# A minibinder against the GspL cytoplasmic domain protein

A tryptophan sits on one of the target's helices, among valine, threonine and leucine side chains, with charged residues at the borders of the site. The target is a GspL cytoplasmic actin-ATPase-like domain-containing protein from Pseudidiomarina, and the sequence used may be just one domain of it.

Target sequence: MIDFTAPDTQAAPVILVRTWPNQDWLQRWLVPNTTLILSEQALLDVVAKPELVEQLPVTPYALHAELKLLDIEELPATIIQLGTARWVEMTLEASSYIVWDETSDV

Starting minibinder, 93 residues: SRVEAEAMVAPSPLVETATLYAKSGGKMSKEEILSEVAKRLAETEKKVAEKNMSDRAQRYPRLIRDRLNTNPEIILGIVEQPARLAVLEMKKQ

Nothing here was tested at the bench: the structures and all changes in binding are computed predictions. Each candidate carried one binder mutation and was compared with the current lead, the best design up to that point.

## The face around Trp87 and Leu92

I78H changed an isoleucine on binder helix 4 that lay against target Trp87, Val88, Thr91 and Leu92. Predicted binding was far weaker. The complex could not be modelled with confidence, so there were no new contacts to read. Most likely a polar imidazole was a poor fit for this largely hydrophobic patch.

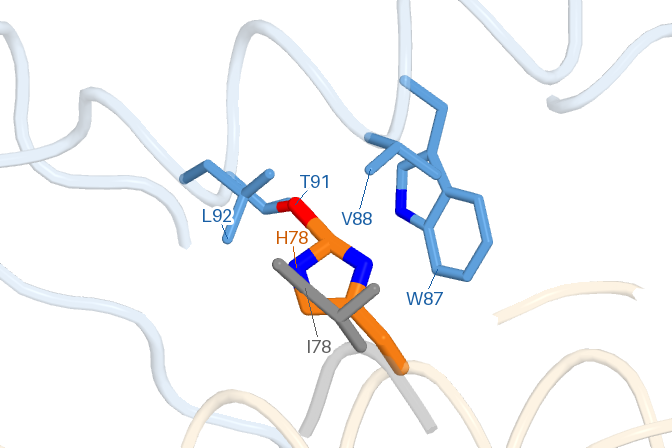
I78H with target Trp87, Val88, Thr91 and Leu92, showing the old side chain in gray, the new one in orange and target residues in blue. Each close-up shows one of several predicted models, with close polar atoms joined by dashes; the description keeps to bonds found in a majority of the models.

Y60I, on helix 3, replaced a tyrosine that hydrogen-bonded to target Glu89 and leaned on both Glu89 and Leu92. The result was a large predicted gain, and this candidate became the current lead. Ile60 touched only Glu89, while binder Leu88 picked up target Leu70. The contacts hardly explain so large an effect, though a smaller side chain may have let the helices settle better.

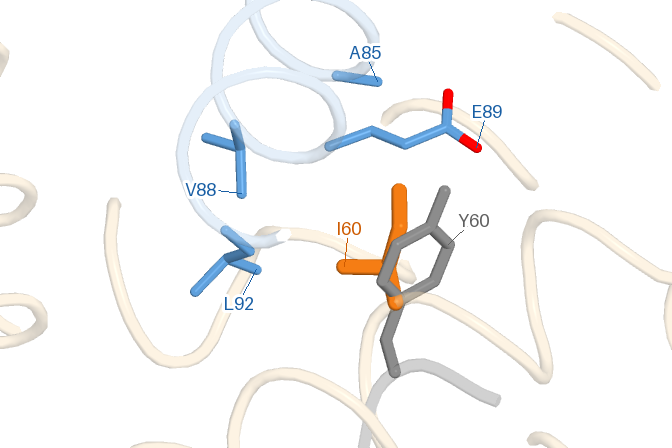
Y60I with target Ala85, Val88, Glu89 and Leu92.

With Ile60 in place, I78Q altered the isoleucine that now contacted target Trp87, Thr91 and Leu92. This candidate was inferior by the score. Gln78 still reached Trp87 and Leu92 and hydrogen-bonded to Thr91. Elsewhere, binder Pro11 gained target Thr84, and binder Gln81 lost a hydrogen bond to target Ser39. Together with the histidine result, this suggested that burying a polar group here costs more than a hydrogen bond repays.

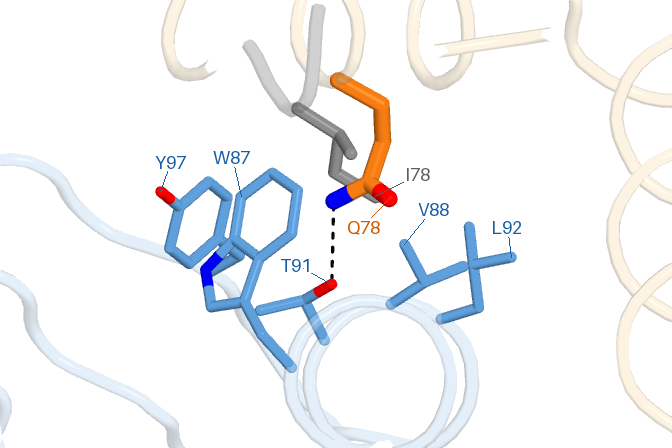
I78Q among target Trp87, Val88, Thr91, Leu92 and Tyr97.

## Helix 4 and the target's Arg18 and Leu69

E80Y removed a glutamate that formed a salt bridge with target Arg18. Predicted binding was about the same, and the lead kept Glu80. The tyrosine found no stable partner. Binder Arg84 added packing against target Glu40, while binder Gln81 lost its bond to Ser39 and binder Leu88 left Leu70. The salt bridge appeared dispensable.

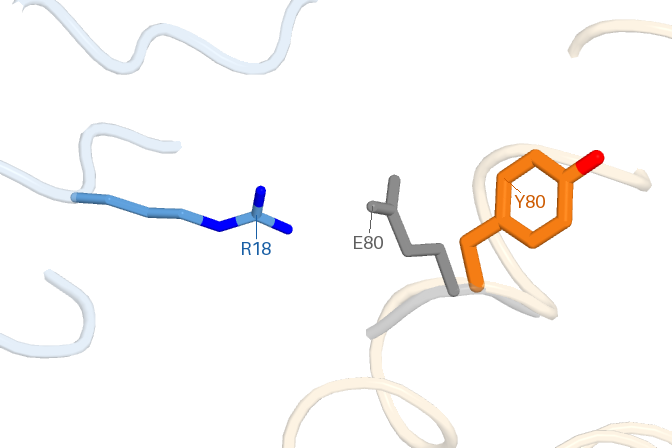
E80Y beside target Arg18.

Next door, Q81T shortened a glutamine that touched target Leu16, Leu63 and Trp87 and hydrogen-bonded to Arg18 and Ser39. A predicted loss followed. Threonine retained only the Arg18 bond and the Trp87 contact. On helix 3, binder Arg59 also lost its salt bridge to Glu89, and binder Arg67 its packing against Leu92. Glutamine's length was probably needed to reach the target's strands.

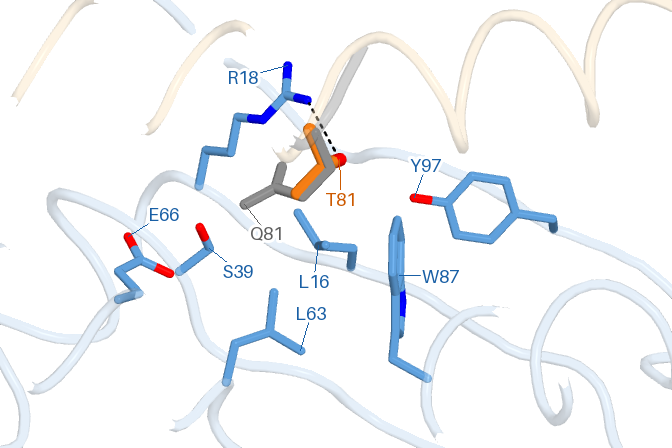
Q81T with target residues including Leu16, Arg18, Ser39, Leu63 and Trp87.

Binder Lys92 rested on target Leu69, hydrogen-bonded to its backbone and formed a salt bridge with Asp71. With K92F, predicted binding was weaker. The ring still touched Leu69 but could make neither polar interaction, and the binder also lost its Ser39 bond and Leu70 contact. This edge of the site seemed to suit a charged amine better than extra hydrophobic surface.

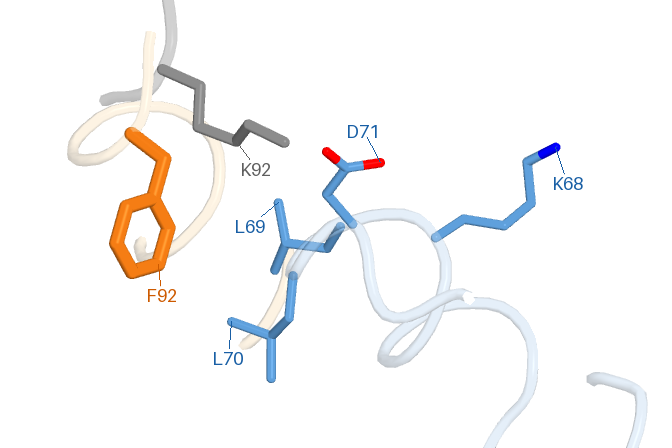
K92F alongside target Lys68, Leu69, Leu70 and Asp71.

I75M exchanged an isoleucine that only grazed target Leu92. The candidate was level with the current lead by the score and was not kept. Methionine made the same glancing contact, and binder Ile78 gained target Tyr97 without evident benefit.

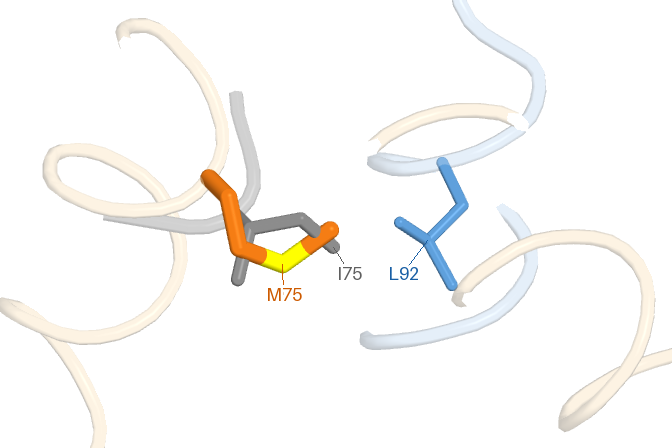
I75M near target Leu92.

L85Q put an amide where leucine had lain against target Glu66 and Leu69. There was no clear predicted gain or loss, so Leu85 stayed. Gln85 held only Leu69, binder Leu88 lost Leu70, and binder Lys92 lost its backbone hydrogen bond. Those losses do not explain the neutral result, but the position may be exposed enough to accept a polar group.

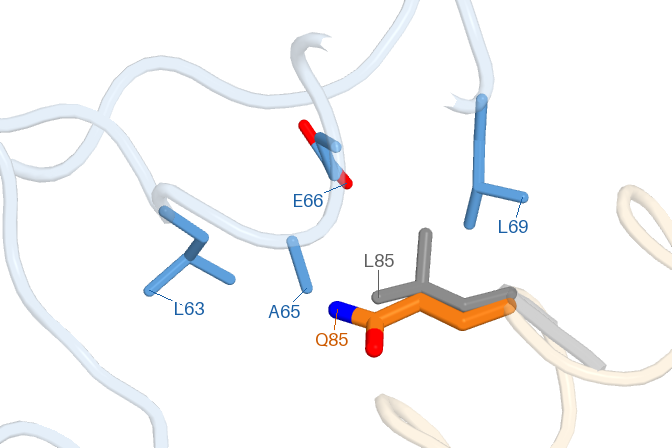
L85Q with target Leu63, Ala65, Glu66 and Leu69.

R84N replaced an arginine that formed a salt bridge with target Glu40 and lay against target Arg18, despite their like charges. The candidate was far inferior by the score. Asn84 made no lasting contact with the target. Binder Glu80 lost its bridge to Arg18 and binder Leu88 lost Leu70, although binder Ile74 gained Leu92 and binder Arg56 no longer sat near target Arg86. Arginine's reach and its pairing with Glu40 presumably outweighed any repulsion from Arg18.

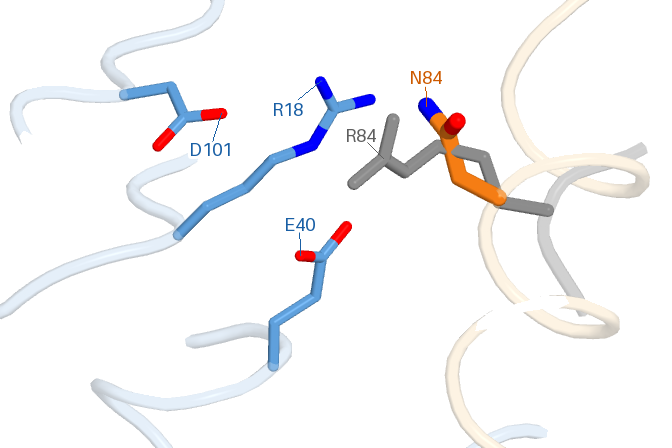
R84N with target Arg18, Glu40 and Asp101.

## Helix 1 and the periphery

P11I, on binder helix 1, changed a proline that touched target Ala85 and Val88. Predicted binding was stronger, and the mutation joined Y60I in the current lead. Ile11 kept both neighbours and added Thr84. Binder Arg67 gained a hydrogen bond to the backbone of target Ala94, and binder Arg56 was no longer close to the like charge of Arg86. Broader hydrophobic coverage may have helped, as may relief from proline's backbone constraints.

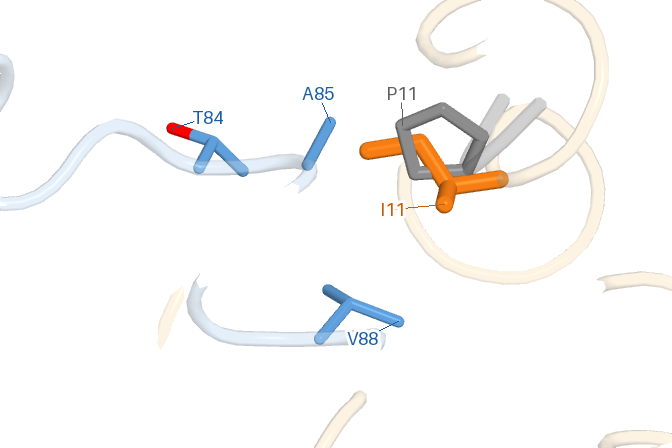
P11I against target Thr84, Ala85 and Val88.

N71Q lengthened a binder loop residue that had no consistent target partner. Predicted binding hardly moved, and the lead was unchanged. Gln71 just brushed target Ser95, apparently too lightly to matter.

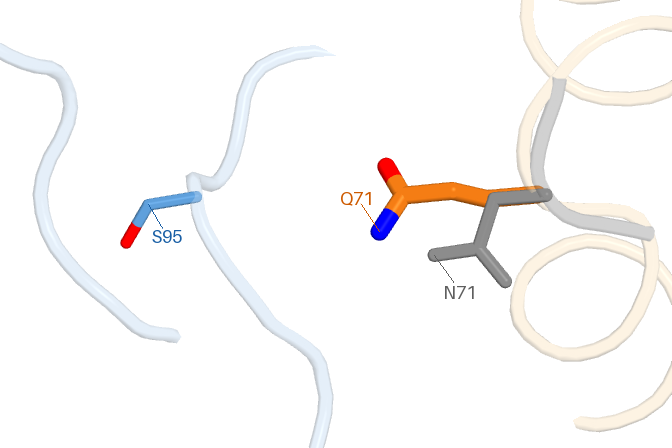
N71Q near target Ser95.

E80D shortened the helix 4 glutamate paired with target Arg18. This candidate was neither superior nor inferior by the score and was set aside. Aspartate preserved the salt bridge. Since tyrosine had done about as well without one, position 80 looked permissive.

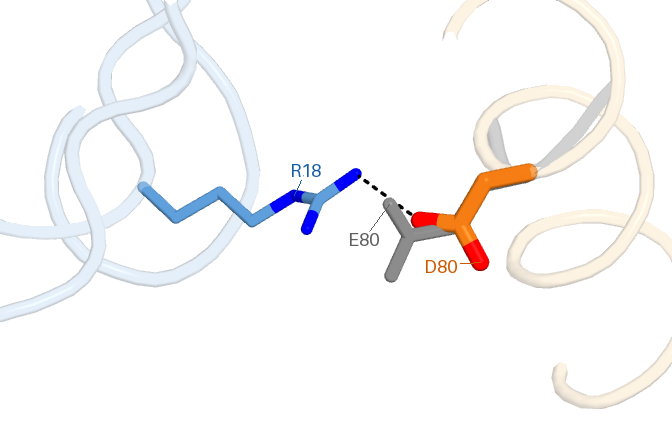
E80D beside target Arg18.

Back on helix 1, A7Y enlarged an alanine that made only faint contact with target Ala85. It brought a predicted loss. Tyr7 sat against Ala85, but binder Leu63 lost its contact with target Glu93. The bulky ring may have shifted the binder, adding local contact at a cost elsewhere.

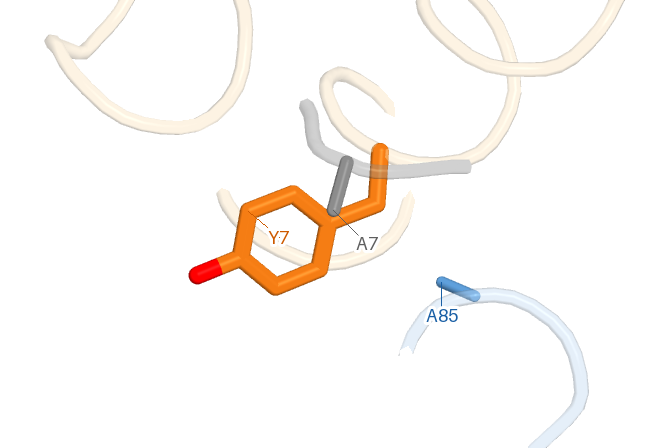
A7Y next to target Ala85.

L14M, on the same helix, swapped a leucine that skimmed target Val88. Predicted binding was essentially unchanged, and Leu14 was retained. Methionine met Val88 just as lightly, so either hydrophobic residue seemed adequate.

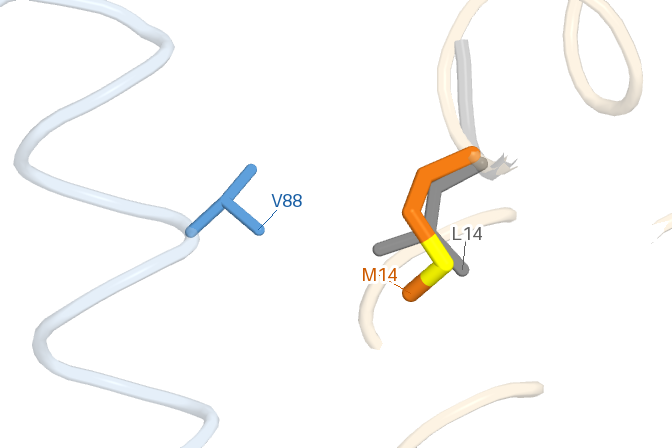
L14M near target Val88.

A49K added a charge on helix 2, where alanine had no regular contact with the target. By the score it roughly tied with the current lead, and it was not carried forward. Lysine found no partner either, probably because it lay too far from the interface.

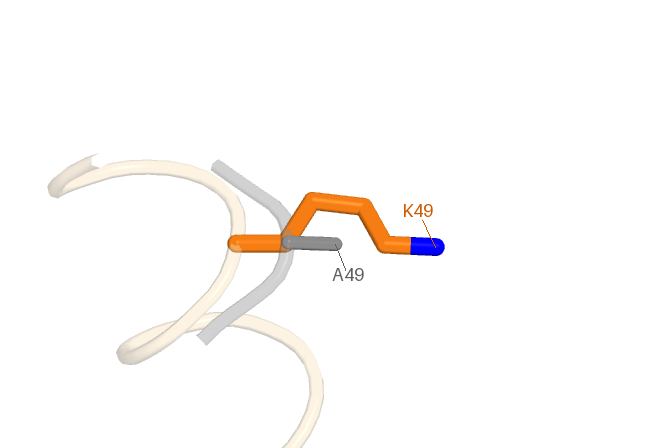
A49K, with no target residue close enough to draw.

## Helix 4 beside Trp87

P82L replaced a helix 4 proline that rested against target Trp87. The candidate was superior by the score and became the current lead. Leu82 also contacted Trp87, yet binder Glu80 lost its bridge to Arg18, binder Gln81 lost target Leu63, and binder Lys92 lost its bond to the Leu69 backbone. The contacts alone do not account for the predicted gain. Leucine may cover the indole better, or favor a more regular helix by restoring a backbone NH.

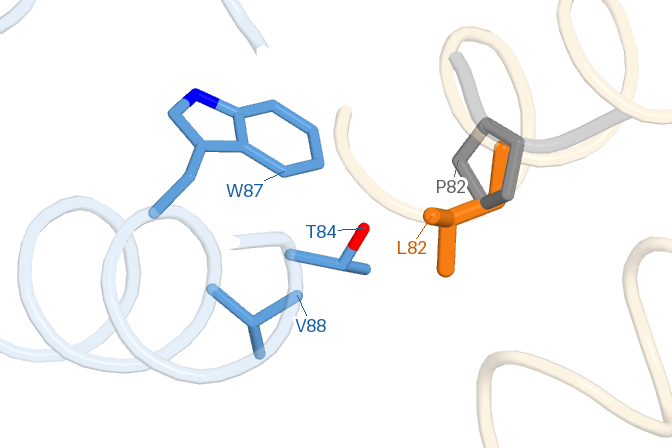
P82L with target Thr84, Trp87 and Val88.

## The whole interface

The best design was Y60I + P11I + P82L. Its interface was modelled confidently, and its predicted binding was far stronger than that of the start.

Final sequence: SRVEAEAMVAISPLVETATLYAKSGGKMSKEEILSEVAKRLAETEKKVAEKNMSDRAQRIPRLIRDRLNTNPEIILGIVEQLARLAVLEMKKQ

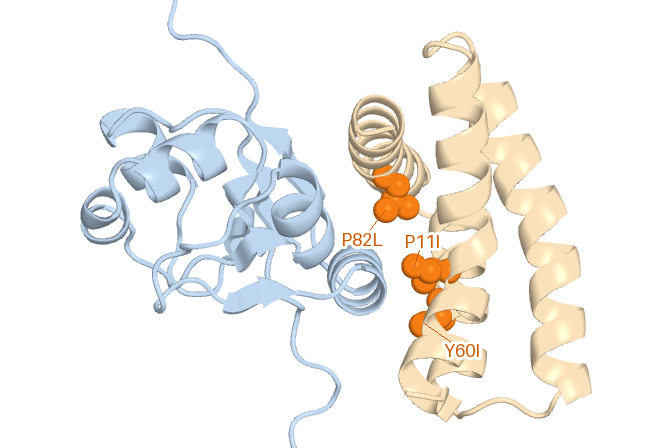
The final complex, with the target in pale blue, the binder in pale orange and the side chains that differ from the start as orange spheres.

The predictions favor aliphatic side chains over the target helix from Thr84 to Leu92. Binder Ile78 lay at the centre, with Ile11 and Leu82 preferred to proline and Ile60 to tyrosine. Binder Leu63, Ile64 and Arg67 surrounded target Leu92, and binder Arg56 and Arg59 paired with the helix's glutamates, though none of these was varied.

Beyond that patch, the predictions favor long polar side chains on the binder: Gln81 reaching target Arg18 and Ser39, Arg84 pairing with Glu40, and Lys92 pairing with Asp71. They disfavor polar residues at binder position 78, shorter ones at 81 and 84, and aromatic rings at 7 and 92, judging by the few mutations tried. Binder positions 14, 49, 71, 75, 80 and 85 accepted their substitutions with little predicted effect.